How do you get one small helical protein to complement a surface that is both charged and greasy? On this face of the transcription elongation factor GreA, glutamates and lysines lie among aromatic, aliphatic and proline side chains. Covering the nonpolar groups is generally favorable, but stripping water from the charges beside them carries a cost.

The target sequence is: MPANYITREGLGKLKNELEELKTTKRQEIAEKLQRSIAFGDLSENAEYQEAKEEQAFLEGRISELEDAVESAIIIDTNSNSHGVRVVSLGSKIVIEPTNPAGPKTTFIIVGSEEAAPSEGRISNASPIGMVLLGHKEGEMVSAKTPGGVRNYKILKIE

The starting minibinder, 83 residues long, is: SRAAELRELVRELREARRELRELARADRDDPRVRRRARRAIRRGRRLAREAEVLLWQGDVGPFPFDMYFGPERIKRLIAEIER

The two are predicted to dock like this:
Amino acid sequence: MPANYITREGLGKLKNELEELKTTKRQEIAEKLQRSIAFGDLSENAEYQEAKEEQAFLEGRISELEDAVESAIIIDTNSNSHGVRVVSLGSKIVIEPTNPAGPKTTFIIVGSEEAAPSEGRISNASPIGMVLLGHKEGEMVSAKTPGGVRNYKILKIE
Amino acid sequence: SRAAELRELVRELREARRELRELARADRDDPRVRRRARRAIRRGRRLAREAEVLLWQGDVGPFPFDMYFGPERIKRLIAEIER
């Protein structure tokens, strides 16, 4: 199992999302299903299928978040493992996409209140921030995005 | 407003998804259907890429679930149509 390094802020955000999905979002989708059954043939086909797809995806996302929360390992600022620098809150890193290949990019991992993605400041709680935490220079990381699995190589941690 | 921009993207993702589902069931030997499918695929890919960037950067406002779900289904529907 890959390490699931996360900041305290990131873990809090995951737990809040999980709670919202298990309560509010489940009820919302259940109500969509109920309404689609009541509407009749044409409306029922389209809305019912969409709601069923949403429901299946929701339960998968809930399971994924439950696993992430359960396996979380908290990482703080200036973390070093046996004198080896690792990506942590405040790190400035250079990464390179490798599948598909793309240009090198520099990010600074910051708190969510300080995030400005257009300026290269990435939230520690964002998908890219979370996948990078705890890794060393030279390591490959894989990010499961809605668009599929993307691979990145960590070229430098400053 | 940013929330309004994100809400509009969510609406467009839903609309694209519905159109692609309809086209996945349609008779693609019909040239009008094929032409409509090509347009729907281009739109769906553009919208999915836009949402992926926002999700990747954590800029999803109050719509994190929709930014996960929408693009995922669009890509699967496109693959089904192009099979």

Every complex discussed here is a computer model, and every binding outcome is a prediction drawn from those models, with nothing measured. Each mutant is built on the best design so far, the incumbent, and compared with it.

Consider W56K, in the binder's second helix. Relative to the starting design, predicted affinity is sharply lowered. Trp56 rests against the target's Ile128, Ala143 and Thr145, whereas the lysine mutant cannot be placed reliably. A flexible, charged side chain is presumably a poor substitute for a broad ring on this largely nonpolar patch.

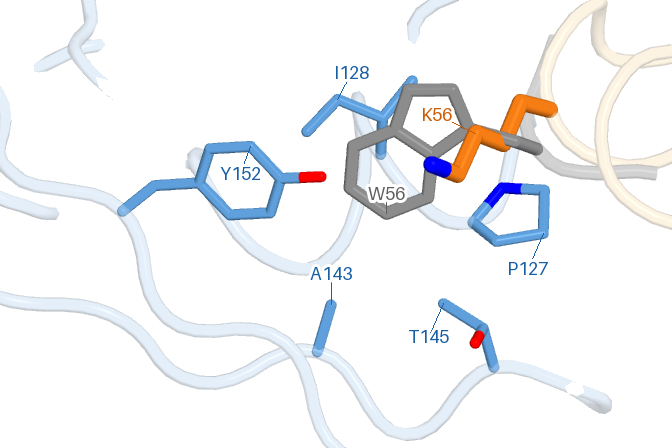
W56K is overlaid on the earlier pose near target Ile128, Ala143 and Thr145, with the old side chain gray, the new one orange and target residues blue. Throughout, dashed lines are the polar contacts of just the one model drawn; the text counts only contacts that most of the models share.

Here D66P, in the third helix, lowers predicted binding. Asp66 only grazes target Lys25, so there is little direct contact to lose, yet the mutant has no dependable docked arrangement. Proline lacks a backbone NH and restricts local geometry, so it may distort this part of the helix.

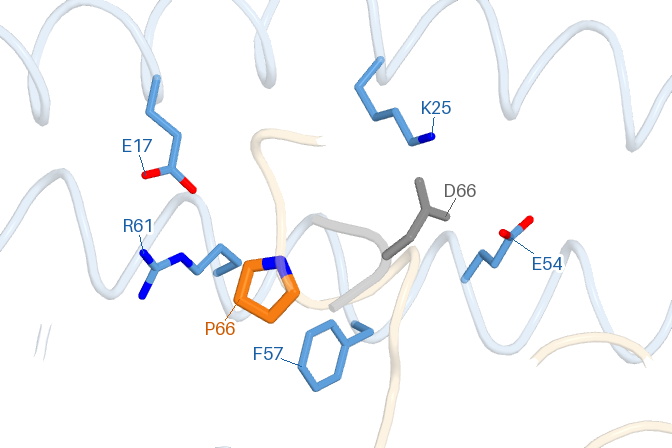
D66P is overlaid on the earlier pose, with target Lys25, Glu54 and Phe57 among the residues shown.

Versus the incumbent, the R17K mutant is predicted to be about as good a binder. Either side chain at this first-helix position forms a salt bridge with target Glu50, which suggests that a positive charge is enough here. Elsewhere, binder Trp56 picks up target Pro127 and binder Glu72 pairs with target Lys144, to no evident benefit. The starting design stays.

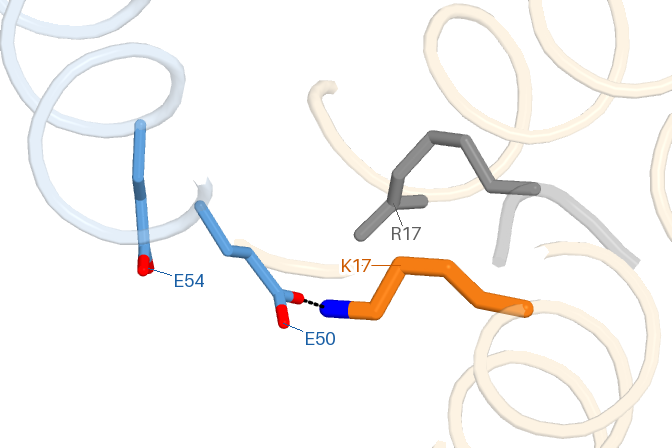
R17K is shown beside target Glu50 and Glu54.

According to the structural model, F69L in the third helix increases binding to the target. Phe69 lies against target Glu54 and Phe57, and leucine keeps both while adding Glu53. The binder also shifts: its Trp56 gains a backbone-to-backbone hydrogen bond with target Ile128, and its Asp59 a hydrogen bond to target Ser112, although Phe65, Tyr68 and Glu72 in the third helix give up some packing. The smaller side chain may let the whole binder settle better. F69L is carried forward.

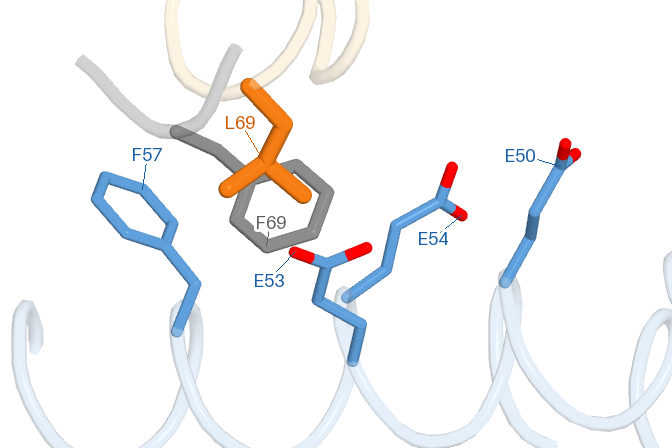
F69L is shown with target Glu50, Glu53, Glu54 and Phe57.

With G58S and R73M assessed together, the binder is predicted to underperform the incumbent badly. Gly58, in the loop after the second helix, only skims target Ser126 and Pro127. Arg73, in the third helix, forms salt bridges with target Glu53 and Glu54 and a hydrogen bond to the Glu50 backbone. The mutant's placement is uncertain. Losing the arginine's network could contribute, but the pair does not tell us which substitution is responsible.

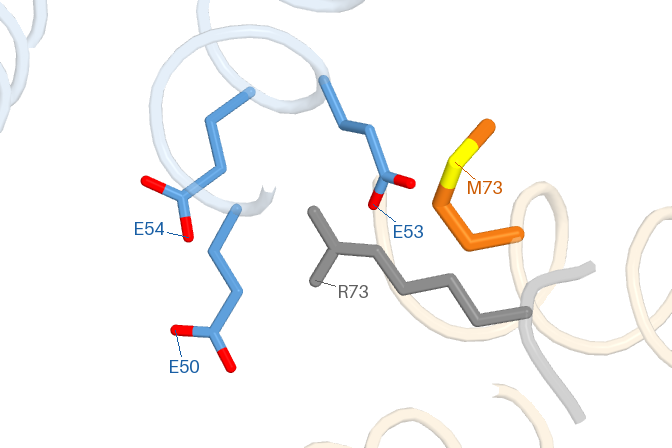
R73M is shown with target Glu50, Glu53 and Glu54.

Take Q57F, in the second helix. Relative to the incumbent, computed affinity is greatly raised. Gln57 contacts only target Pro117, while the new ring also reaches Phe107, Ile122 and Ile128. Nearby, binder Val60 gains contact with target Pro127. The likely explanation is that phenylalanine fills a hydrophobic recess that the polar amide leaves mostly unused. The incumbent now carries F69L and Q57F.

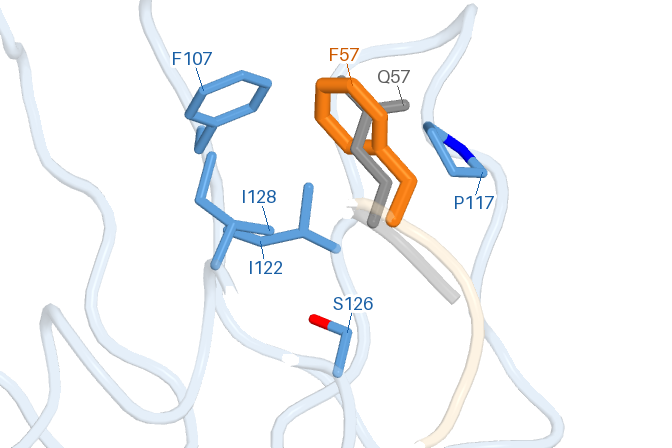
Q57F is shown among target Phe107, Pro117, Ile122, Ser126 and Ile128.

Here G58S, on its own, keeps predicted binding about steady. Glycine and serine both make only glancing contact with target Ala125, Ser126 and Pro127. Binder Tyr68 loses its hydrogen bond to target Glu17 without apparent cost. The loop seems to have room for a small side chain but no use for it, and the substitution is not kept.

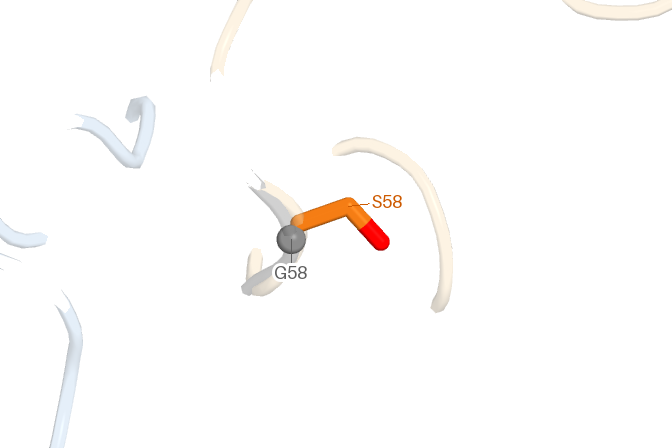
G58S is shown with no target residue near enough to draw.

Versus the incumbent, the P64A mutant is expected to be a much weaker binder. Pro64, at the start of the third helix, just brushes target Lys25, and alanine just brushes Glu17, so direct contacts do not explain the drop. The binder does move, and its loop loses the hydrogen bond from Asp59 to target Ser123 and the packing of Val60 against target Lys13 and Leu14. Proline's rigidity may help hold that loop in position.

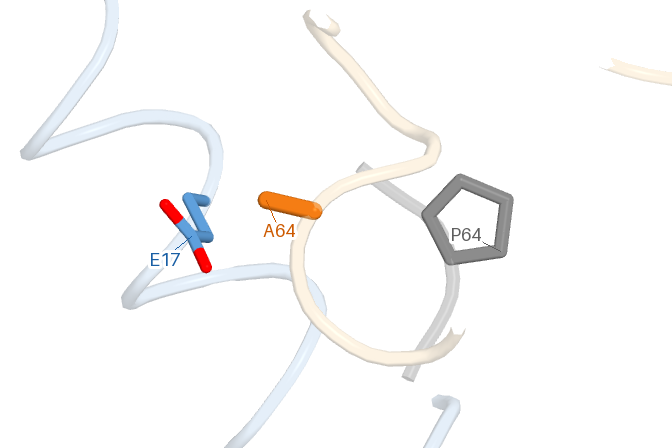
P64A is shown near target Glu17, with the old binder overlaid on the new pose.

According to the model, the loop substitution D59E greatly decreases binding. Asp59 forms a salt bridge with target Lys13, sits against Ala125 and hydrogen bonds to Ser112 and Ser123. Glutamate retains only the bond to Ser112, and neighboring binder Val60 loses target Lys13 and Pro127. Since the charge is unchanged, the extra methylene probably pushes the carboxylate out of register with its partners.

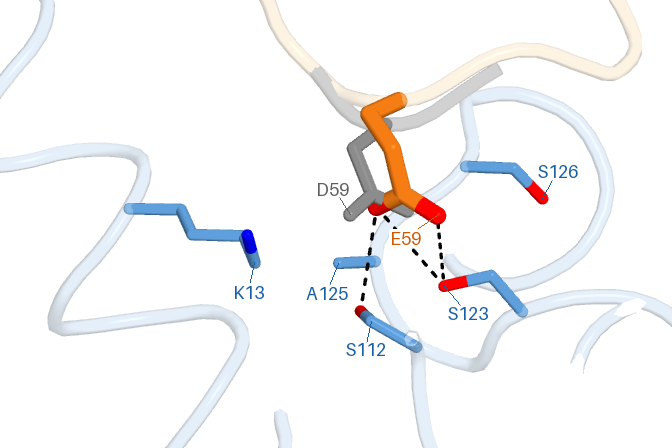
D59E is shown with target Lys13, Ser112, Ser123, Ala125 and Ser126.

Assessed with both G58S and Y68R, the binder is predicted to perform much like the incumbent. Ser58 again stays at the fringe of the interface. In the third helix, Tyr68 hydrogen bonds to target Glu17 and leans on target Phe57. Arginine keeps that packing and makes a salt bridge with Glu17, but brings its charge close to target Arg61. Attraction and repulsion may roughly cancel. Neither substitution is adopted from this mutant.

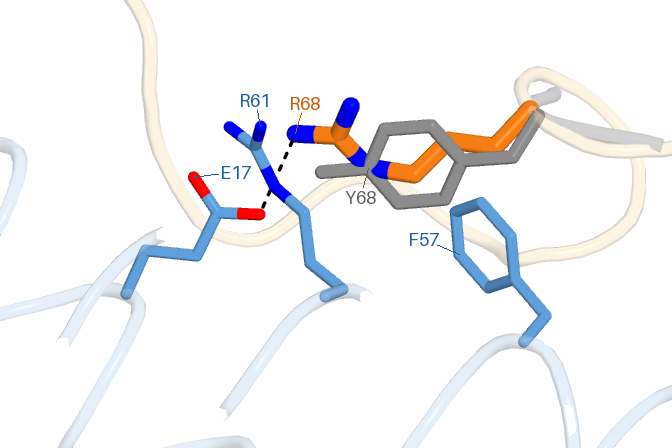
Y68R is shown with target Glu17, Phe57 and Arg61.

Consider F57I together with V60W. Relative to the incumbent, predicted affinity is much lower. At binder position 57, isoleucine keeps target Pro117 and Ile128 but no longer reaches Phe107 or Ile122. In the loop, Val60 nestles against target Lys13, Leu14, Pro127 and Met130 and shares a backbone hydrogen bond with Ala125, whereas tryptophan finds no lasting contact. One side chain may be too small and the other too large, but their effects cannot be separated.

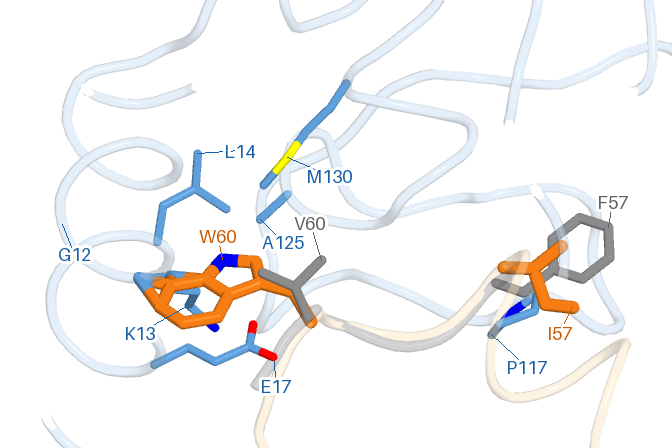
V60W and F57I are shown with target residues including Lys13, Leu14, Pro117, Ala125 and Met130.

Here W56E lowers modelled binding severely. In the incumbent, Trp56 spreads across target Pro127, Ile128, Val131, Ala143, Thr145, Pro146 and Tyr152. Glutamate preserves the backbone hydrogen bond with Ile128 and makes a hydrogen bond to Tyr152, but all that packing disappears. The polar contact apparently cannot pay for removing the ring and putting a charge in nonpolar surroundings.

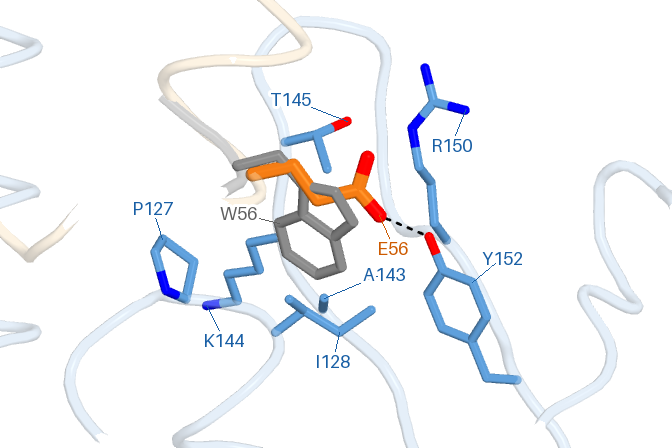
W56E is shown with target residues including Pro127, Ile128, Thr145 and Tyr152.

Versus the incumbent, the W56I mutant is predicted to be by far the weaker binder. Isoleucine also keeps the backbone hydrogen bond, but of the broad patch under the tryptophan it covers only target Ile128 and Thr145. Binder Asp59 and Val60 lose packing as well. Read alongside the lysine and glutamate mutants, this suggests that being hydrophobic is insufficient and that the indole's size and shape matter.

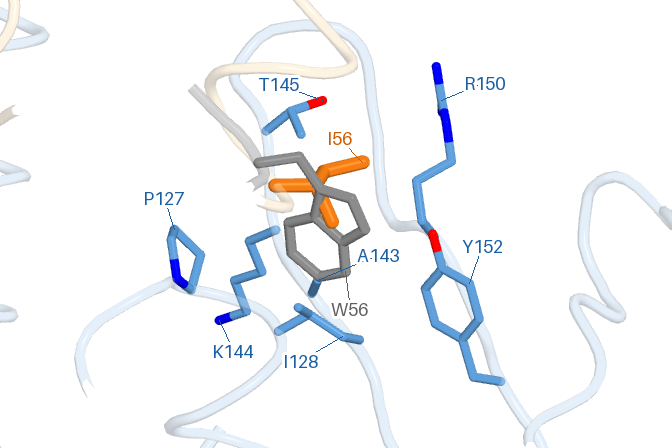
W56I is shown with target residues including Ile128, Ala143, Thr145 and Tyr152.

According to the structural model, L69H strongly decreases binding. Leu69 fits against target Glu53, Glu54 and Phe57, while the histidine mutant yields no trustworthy complex, so its contacts are unknown. Since leucine also beats phenylalanine here, a reasonable inference is that this spot suits a compact aliphatic group better than a ring, particularly a polar one.

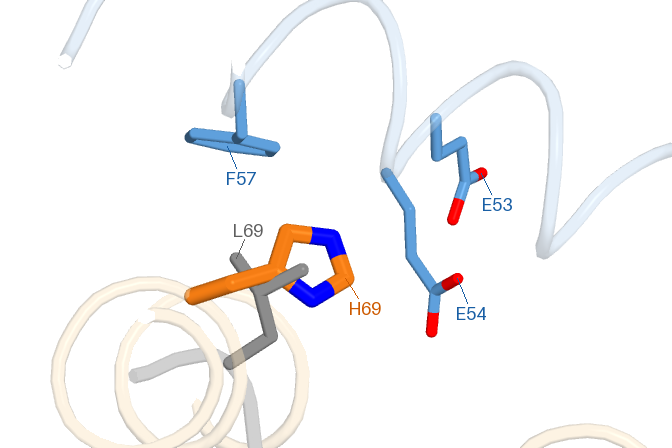
L69H is shown beside target Glu53, Glu54 and Phe57.

With W56V and F63E assessed as a pair, the binder is expected to fall far short of the incumbent. Val56 retains the backbone hydrogen bond, but its packing shrinks to target Ile128 alone. In the loop, Phe63 scarcely meets target Lys25, and its replacement puts a negative charge near target Glu20. The lost tryptophan surface fits the other results at position 56, though repulsion may add to the damage and neither substitution is tested alone.

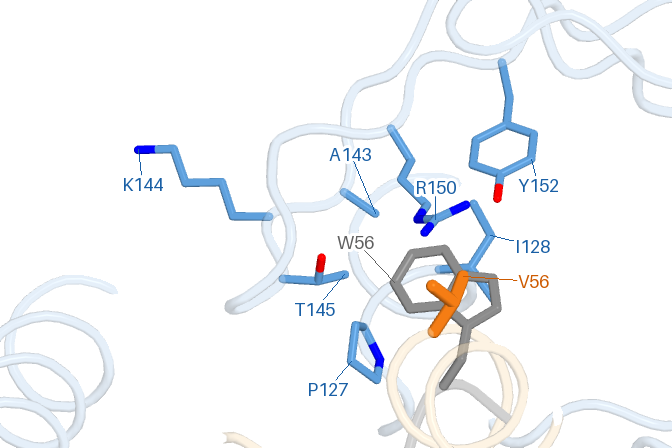
W56V is shown with target residues including Pro127, Ile128, Ala143 and Thr145.

Consider Y68R combined with R73M. Relative to the incumbent, predicted affinity is raised. Arg68 gives up the tyrosine's hydrogen bond to target Glu17 and lies against target Phe57 and Arg61, despite the latter's like charge. Met73 trades the arginine's salt bridges for packing against target Glu53 and Phe57. The binder shifts, and its first helix takes over the vacated acids: Arg17 pairs with target Glu54, and Arg21 switches from target Glu50 to Glu53.

The gain may come from covering target Phe57 more fully while keeping those glutamates paired. Neither substitution earns sole credit. Alongside G58S, Y68R is about neutral, and the R73M mutant fares far worse on an earlier incumbent, so context seems to matter. Both are carried forward.

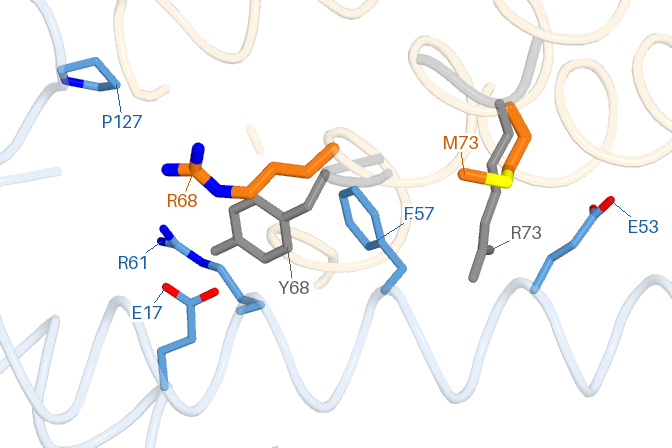
R73M and Y68R are shown near target Glu17, Glu53, Phe57 and Arg61, with the old binder overlaid on the new pose.

The best design overall therefore carries Q57F, Y68R, F69L and R73M. It is predicted to bind far better than the start, and its interface is modelled with confidence.

Its sequence is: SRAAELRELVRELREARRELRELARADRDDPRVRRRARRAIRRGRRLAREAEVLLWFGDVGPFPFDMRLGPEMIKRLIAEIER

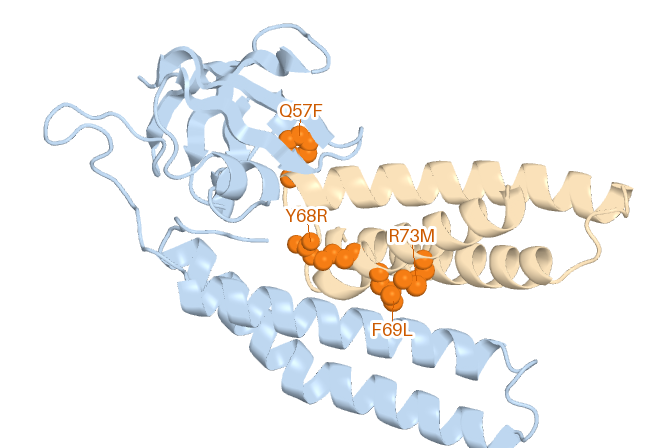
The whole final complex is shown with the target pale blue, the binder pale orange and the side chains that differ from the start as orange spheres.

So what does this target want? The predictions favor large aromatics at binder positions 56 and 57. Trp56 covers the patch around target Ile128, Val131, Ala143 and Thr145, supported by a backbone hydrogen bond, while binder Phe57 sits against target Pro117, Ile122 and Ile128. Around the target's own Phe57, they favor close packing from the third helix: Phe65, a leucine at 69, and Arg68 together with Met73. Positive side chains at binder positions 17 and 21 complement target Glu50, Glu53 and Glu54, with lysine about as good as arginine at 17 in the starting design.

The predictions also favor keeping the binder's short Asp59 and rigid Pro64, and probably Val60, although that position is changed only as part of a pair. They argue against charged or smaller aliphatic residues at 56, proline at 66 and histidine at 69, and against assuming that a swap as mild as aspartate to glutamate is safe in a closely fitted loop.